Client: The target is Flavin reductase like domain-containing protein: MRRVLGQYATGVCAVSTRVDDAPDGVPRHDAIAVNSFTSVSLRPPLVSMCLRDDSAFLQRLYTAGVWGVSFLADDARPLLRVLTARSDTRPPVESEAAWATGPHTGCLLLTDGPGTLECALHLTQPIGDHVLVVGRVLGATYRDRDPLLFHRGGFTAVAAPA

The starting minibinder is: GFDATVTVNGKERDATILLRPKGEFDGQVVIVNIKGDKHPVIAYAPKDATKEEVVKAADAAANQ

A model of the two together, with the target as the first chain:
Amino acid sequence: MRRVLGQYATGVCAVSTRVDDAPDGVPRHDAIAVNSFTSVSLRPPLVSMCLRDDSAFLQRLYTAGVWGVSFLADDARPLLRVLTARSDTRPPVESEAAWATGPHTGCLLLTDGPGTLECALHLTQPIGDHVLVVGRVLGATYRDRDPLLFHRGGFTAVAAPA
Amino acid sequence: GFDATVTVNGKERDATILLRPKGEFDGQVVIVNIKGDKHPVIAYAPKDATKEEVVKAADAAANQ
């Protein structure tokens, strides 16, 4: 099954949420890489992703109620290595890219990528070993940047114009 | 958050309700943590909803 699914090319997102219970009062954030992002509806504006049912990010999302989506640009491989590293060995995500807090959620958004969304939890549905997470879009930004692509288990980019 | 009861499949269940009033939009996220369930049910309520209106939204969402 995984080899067949790998033939379906996707973009890659950084998804972020707030950690509101930091013991020192300093706001903290969590972020992971996701390629299961999908548009669900325009009216109302809904998007979705699928997360493992044992994801630590998912539990933080259940507490925060909001998250950010940042589409990765074609030059985002260094950040992607951080986002996919084991959590016990990776540097803080806040220090590894050009992040800014979103005006609707306070979640981190990548300021130099092709697009961002801010979402509030709309629905969660456990399905198999994942949870379908649906968000209502509160705000969106656009930049004319080429995306990072995931295809055949590897990362690639859109071909340069001829 | 606060405690409430919600109806699931015709049965009352204990729940803890979290409100996430994000002042940047017209409403608030209602996170319904039903005792014994691993995953919450999500509802929406108006920004100015009373506690009773929040519980009604939570109950309707949990009963779907």

Consultant: All structures and binding effects here are predicted by computation, not measured in a laboratory.

Client: The first candidate changes the binder's E to S at position 24 and F to A at position 25. E24 rests against target P103 and H104, and F25 against target L138.

Consultant: Predicted binding is reduced. No reliable pose emerges, so lost packing is only a possible cause.

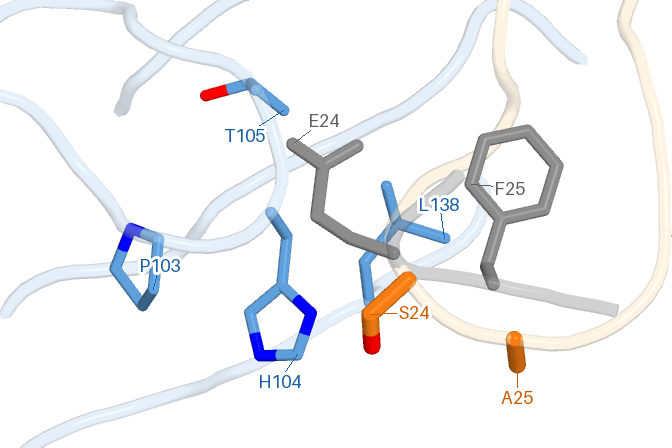
E to S at position 24 and F to A at position 25 are overlaid on the earlier pose, with old side chains gray, new ones orange, and target P103, H104 and L138 blue. Only one of the repeated predictions is pictured each time, with dashes for its possible hydrogen bonds; a bond that most other predictions lack is treated as absent in the text.

Client: What about T to R at position 16, E to G at position 24 and P to D at position 46? Only E24 has steady contacts, with target P103 and H104.

Consultant: This is predicted to bind more weakly. Its placement is uncertain, and no single substitution can be blamed.

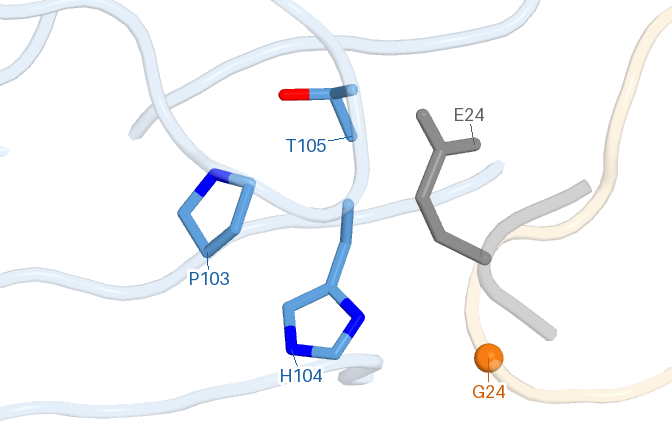
E to G at position 24 is overlaid on the earlier pose near target P103 and H104.

Client: And R to Y at position 20 with K to N at position 38? R20, on strand 2, hydrogen-bonds to the target's T63 backbone and touches A64; K38 grazes target D53 and Y62.

Consultant: Predicted binding is greatly reduced. Losing that hydrogen bond may contribute, but there is no dependable pose.

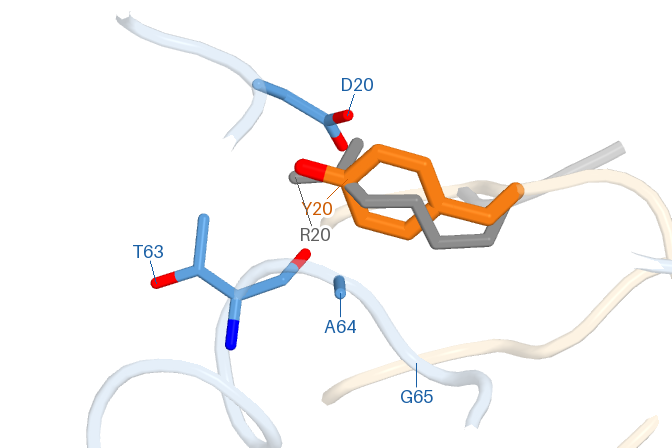
R to Y at position 20 is overlaid on the earlier pose near target T63 and A64.

Client: What if that same arginine changes alone, R to I at position 20?

Consultant: Predicted binding is reduced. The pose is unresolved, but an isoleucine side chain cannot donate the hydrogen bond to target T63.

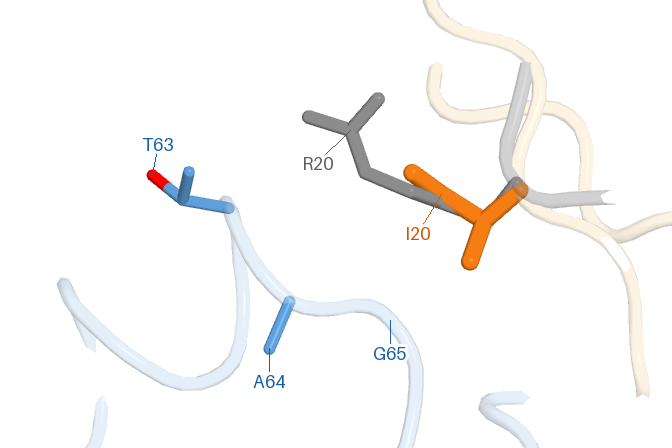
R to I at position 20 is overlaid on the earlier pose beside target T63 and A64.

Client: Next is E to G at position 24, beside target P103 and H104, with G to D at position 27, which lacks steady contacts.

Consultant: Predicted binding is greatly improved, making this the template for further substitutions. Neither new residue holds a contact, but binder G23 and F25 now engage target H104, and binder K22 reaches target L138. Together, the substitutions probably let the loop settle differently.

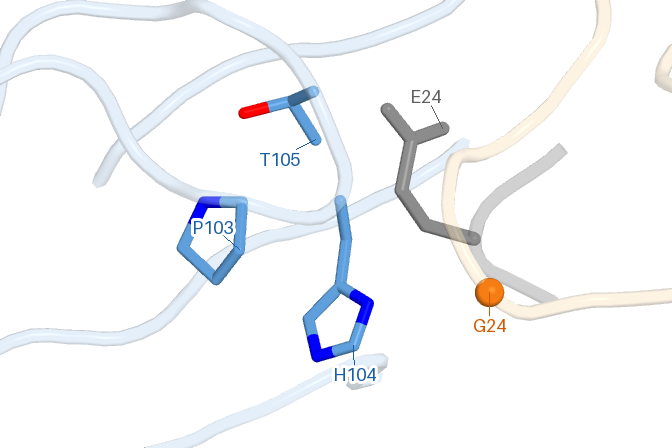
E to G at position 24 appears near target P103 and H104.

Client: How about F to W at position 25, where the ring lies against target H104 and L138?

Consultant: It is predicted to bind far more weakly. No trustworthy pose results; tryptophan may be too bulky here.

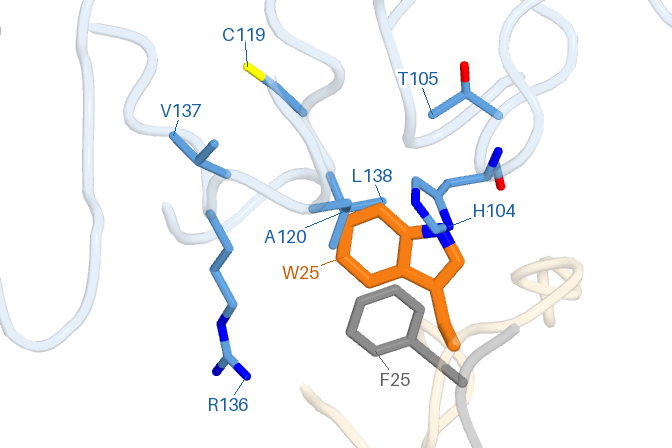
F to W at position 25 is overlaid on the earlier pose among target H104, R136 and L138.

Client: And G to R at position 23, whose backbone hydrogen-bonds to target H104?

Consultant: This is predicted to bind more tightly and becomes the template. The backbone bonds persist, and arginine adds packing against H104, which likely explains the gain.

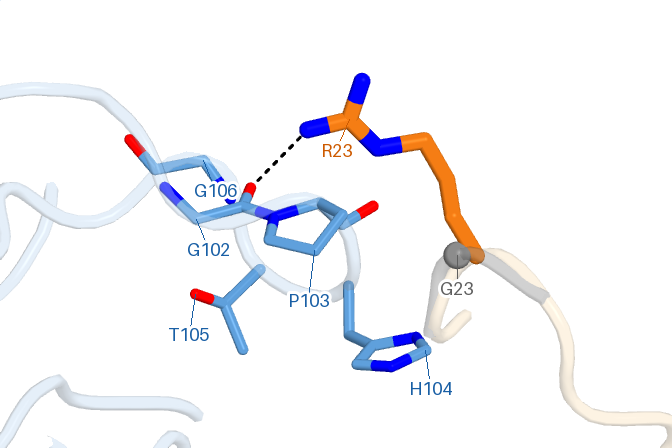
G to R at position 23 appears beside target P103 and H104.

Client: Take K to E at position 11, R to K at position 20 and K to L at position 22. K11 has no steady partner, R20 meets target T63 and A64, and K22 touches target L138.

Consultant: Predicted binding is improved, and all three enter the template. K20 keeps arginine's contacts and forms a salt bridge with target D20, though near the target's positive R18. L22 covers target A120 and L138, plausibly suiting that nonpolar patch. Binder F25 and D27 now meet target R136, the latter through a salt bridge, and binder R23 reaches target P103. The credit cannot be divided.

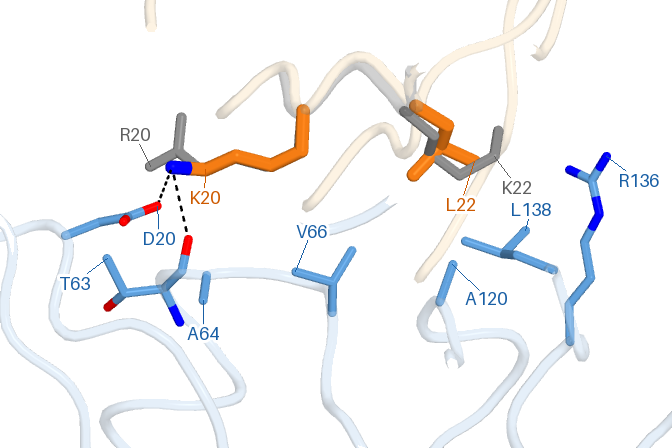
R to K at position 20 and K to L at position 22 appear with target D20, T63, A120 and L138.

Client: What of K to E at position 20 with D to Y at position 27? The old residues pair with target D20 and R136, respectively.

Consultant: Predicted binding is sharply reduced. E20 pairs with target R18, but sits near negative D20 and loses the T63 bond, while Y27 only brushes target R136 and L138. Both disruptions may matter.

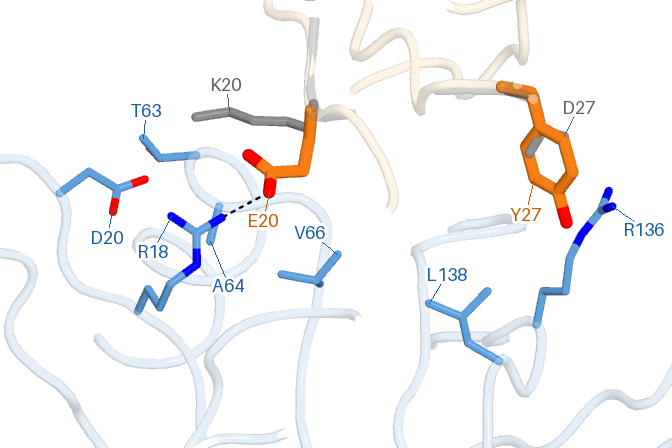
K to E at position 20 and D to Y at position 27 appear with target R18, D20 and R136.

Client: And K to R at position 20 with F to Y at position 25? K20 contacts target D20, T63 and A64; F25 contacts target H104, R136 and L138.

Consultant: Predicted binding is essentially unchanged, so the template stays. R20 loses the salt bridge but holds target T63 and A64. Y25 keeps the ring's packing and bonds to the target's L138 backbone. Both seem to preserve what matters.

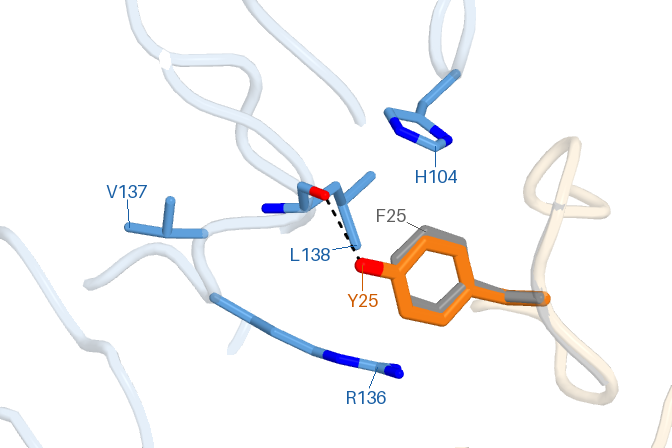
F to Y at position 25 appears among target H104, R136 and L138.

Client: Consider L to Y at position 18, which touches target T63, with F to R at position 25, replacing that same ring.

Consultant: The candidate is predicted to bind much more weakly. Y18 loses its contact, and R25 keeps target H104 and L138 but leaves R136, perhaps through charge repulsion.

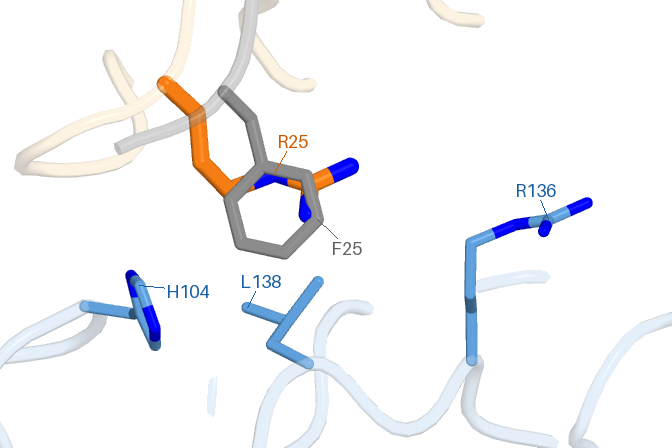
F to R at position 25 appears with target H104, R136 and L138.

Client: What about H to Q at position 39 and A to L at position 43? H39 hydrogen-bonds to target Y62 and lies against it and P126; A43 has no steady partner.

Consultant: Predicted binding is reduced. Q39 bonds to target Y62 and T124, but packing against Y62 disappears, as does binder P40's backbone bond to T124. The flat histidine ring may fit better.

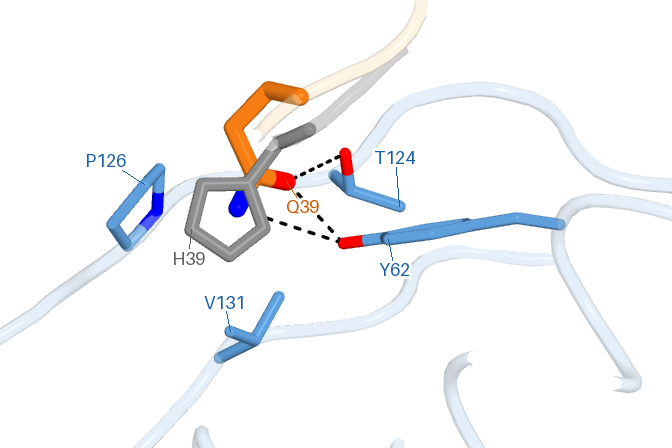
H to Q at position 39 appears with target Y62, T124 and P126.

Client: And I to A at position 31, on strand 3, which skims target Y62 through G65?

Consultant: Weaker binding is predicted. Alanine loses even that light contact; isoleucine may fill space or support the binder's sheet.

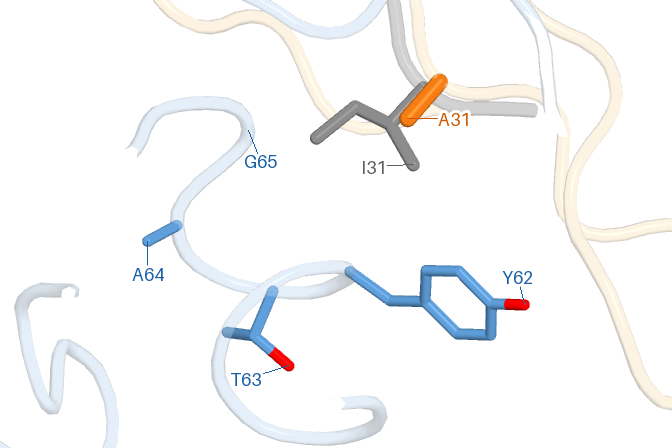
I to A at position 31 appears opposite target Y62 through G65.

Client: How does K to E at position 38 fare? This loop lysine grazes target Y62.

Consultant: Predicted binding is about the same, and the template stays. Glutamate also just brushes Y62, suggesting charge matters little here.

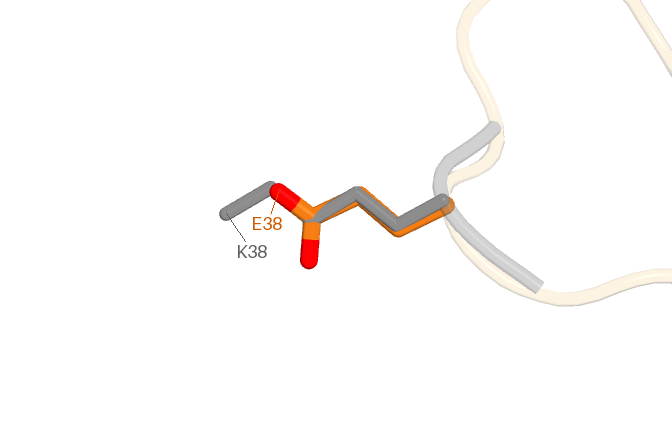
K to E at position 38 appears with no target residue close enough to draw.

Client: Next is T to R at position 16, without steady contacts, plus F to E at position 25, against target H104, R136 and L138.

Consultant: Predicted binding is reduced. R16 finds no partner, E25 hardly reaches the target, and binder R23 loses its bonds to target H104. The ring probably steadies the whole loop.

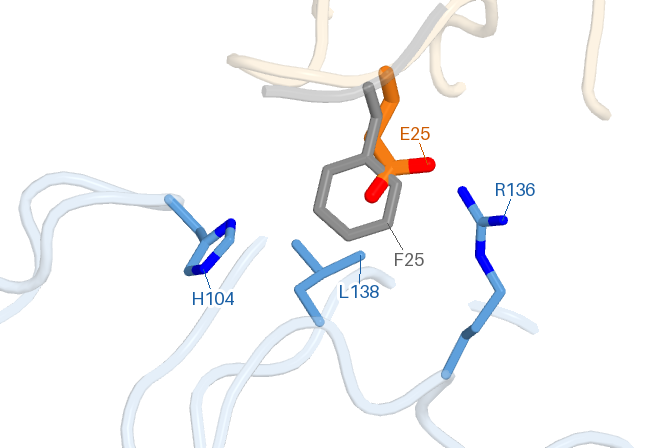
F to E at position 25 appears with target H104, R136 and L138.

Client: And R to F at position 23 with I to N at position 42? R23 engages target P103 and H104; I42, on strand 4, rests on target L121 and H122.

Consultant: This is predicted to bind more weakly. F23 keeps target H104 but loses P103. N42 bonds to the target's L121 and H122 backbones, yet stops packing against H122, and binder P40 loses its backbone bond. The new polar contacts apparently fail to compensate.

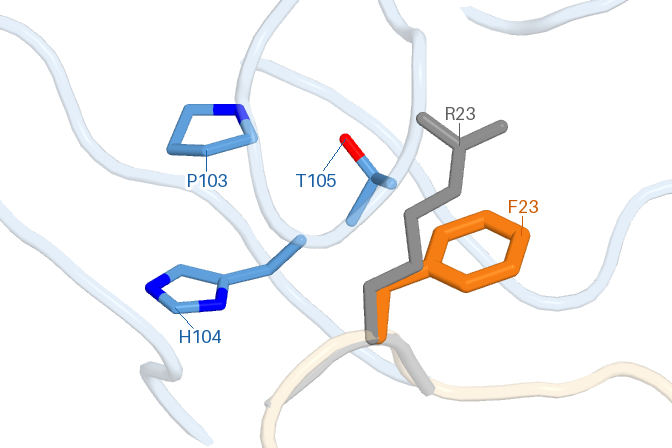
R to F at position 23 appears beside target P103 and H104.

Client: What about K to R at position 20, by target D20, T63 and A64, with A to S at position 61, a helix site without steady contacts?

Consultant: Predicted binding is effectively unchanged, and neither is kept. S61 gains no contact, while R20 retains target T63 and A64, suggesting the D20 salt bridge is dispensable.

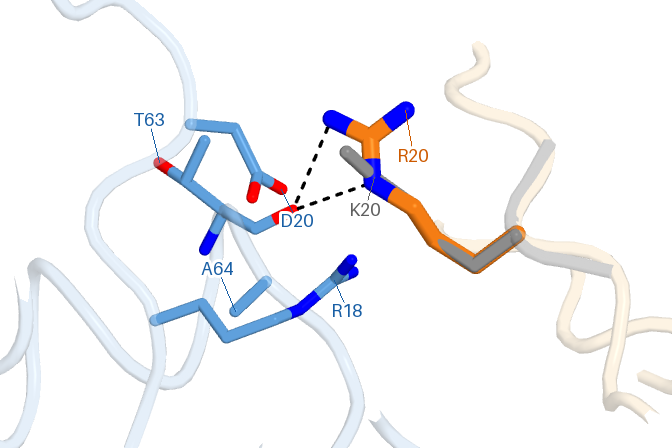
K to R at position 20 appears with target D20, T63 and A64.

Client: Take T to V at position 16, F to Q at position 25 and Y to W at position 44. T16 lacks a partner, F25 meets target H104, R136 and L138, and Y44 touches target R136 and bonds to the L121 backbone.

Consultant: Predicted binding is reduced. V16 stays unengaged, and W44 keeps tyrosine's contacts while adding target A120. However, Q25 only skims target L138 and binder R23 loses its backbone bonds, so the missing ring is a plausible cause.

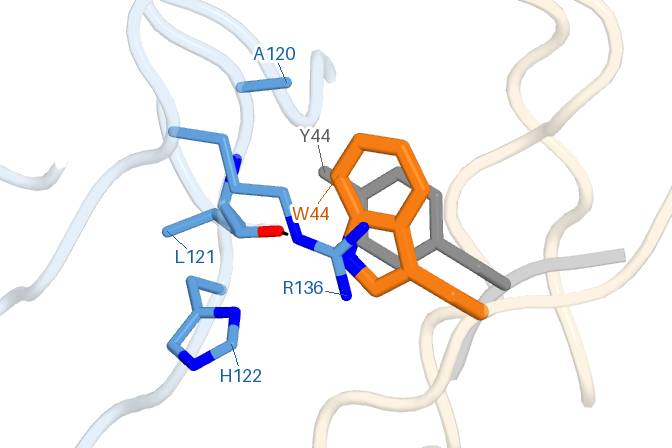
Y to W at position 44 appears with target A120, L121 and R136.

Client: And I to R at position 31, which skims target Y62 through G65, with Y to R at position 44, which meets target L121 and R136?

Consultant: Far weaker binding is predicted. R31 bonds to target Y62 and T63, and R44 to target H122, but binder K20 loses target A64, and binder R23 loses target P103 and one H104 bond. The long, charged side chains may shift the binder.

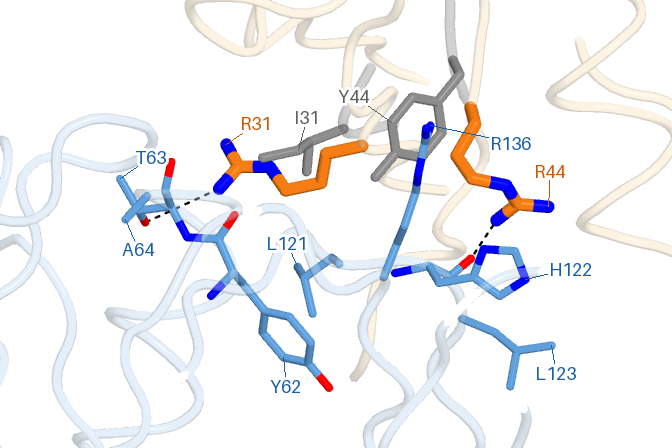
I to R at position 31 and Y to R at position 44 appear with target Y62, T63, H122 and R136.

Client: Which candidate ranks highest overall?

Consultant: The current template, carrying E11, K20, L22, R23, G24 and D27, is predicted to bind far more tightly than the start, with a confidently modelled interface. Its sequence is: GFDATVTVNGEERDATILLKPLRGFDDQVVIVNIKGDKHPVIAYAPKDATKEEVVKAADAAANQ

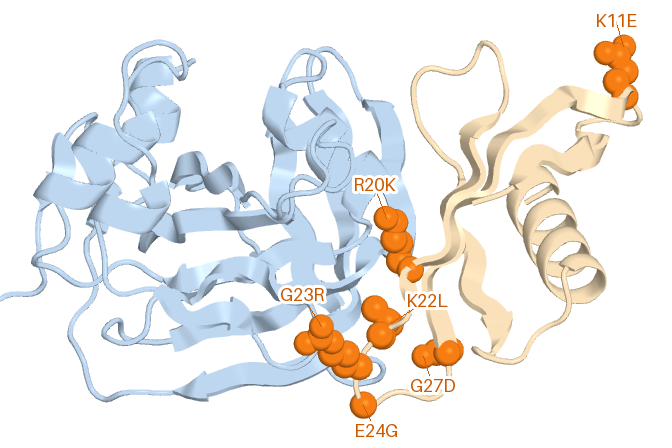
The final complex shows the target pale blue, the binder pale orange, and side chains that differ from the start as orange spheres.

Client: What does this target want from a binder?

Consultant: The predictions favor a loop fitted against target H104 and L138: leucine at binder position 22, arginine at 23 with its backbone bonded to H104, and phenylalanine or tyrosine at 25. Glycine at 24 and aspartate at 27 are favored as a pair, and lysine or arginine at 20 supplies a hydrogen bond to target T63.

Along target Y62, T63 and L121 through P126, they favor keeping binder L18, I31, H39, P40, I42 and Y44, mostly nonpolar or ring-shaped side chains, though much of that evidence comes from combined substitutions, and P40 is never varied.

They disfavor tryptophan at 25, isoleucine at 20 and alanine at 31. Less certainly, they argue against small or nonaromatic polar residues at 25, glutamate or tyrosine at 20, and trading close packing for extra hydrogen bonds.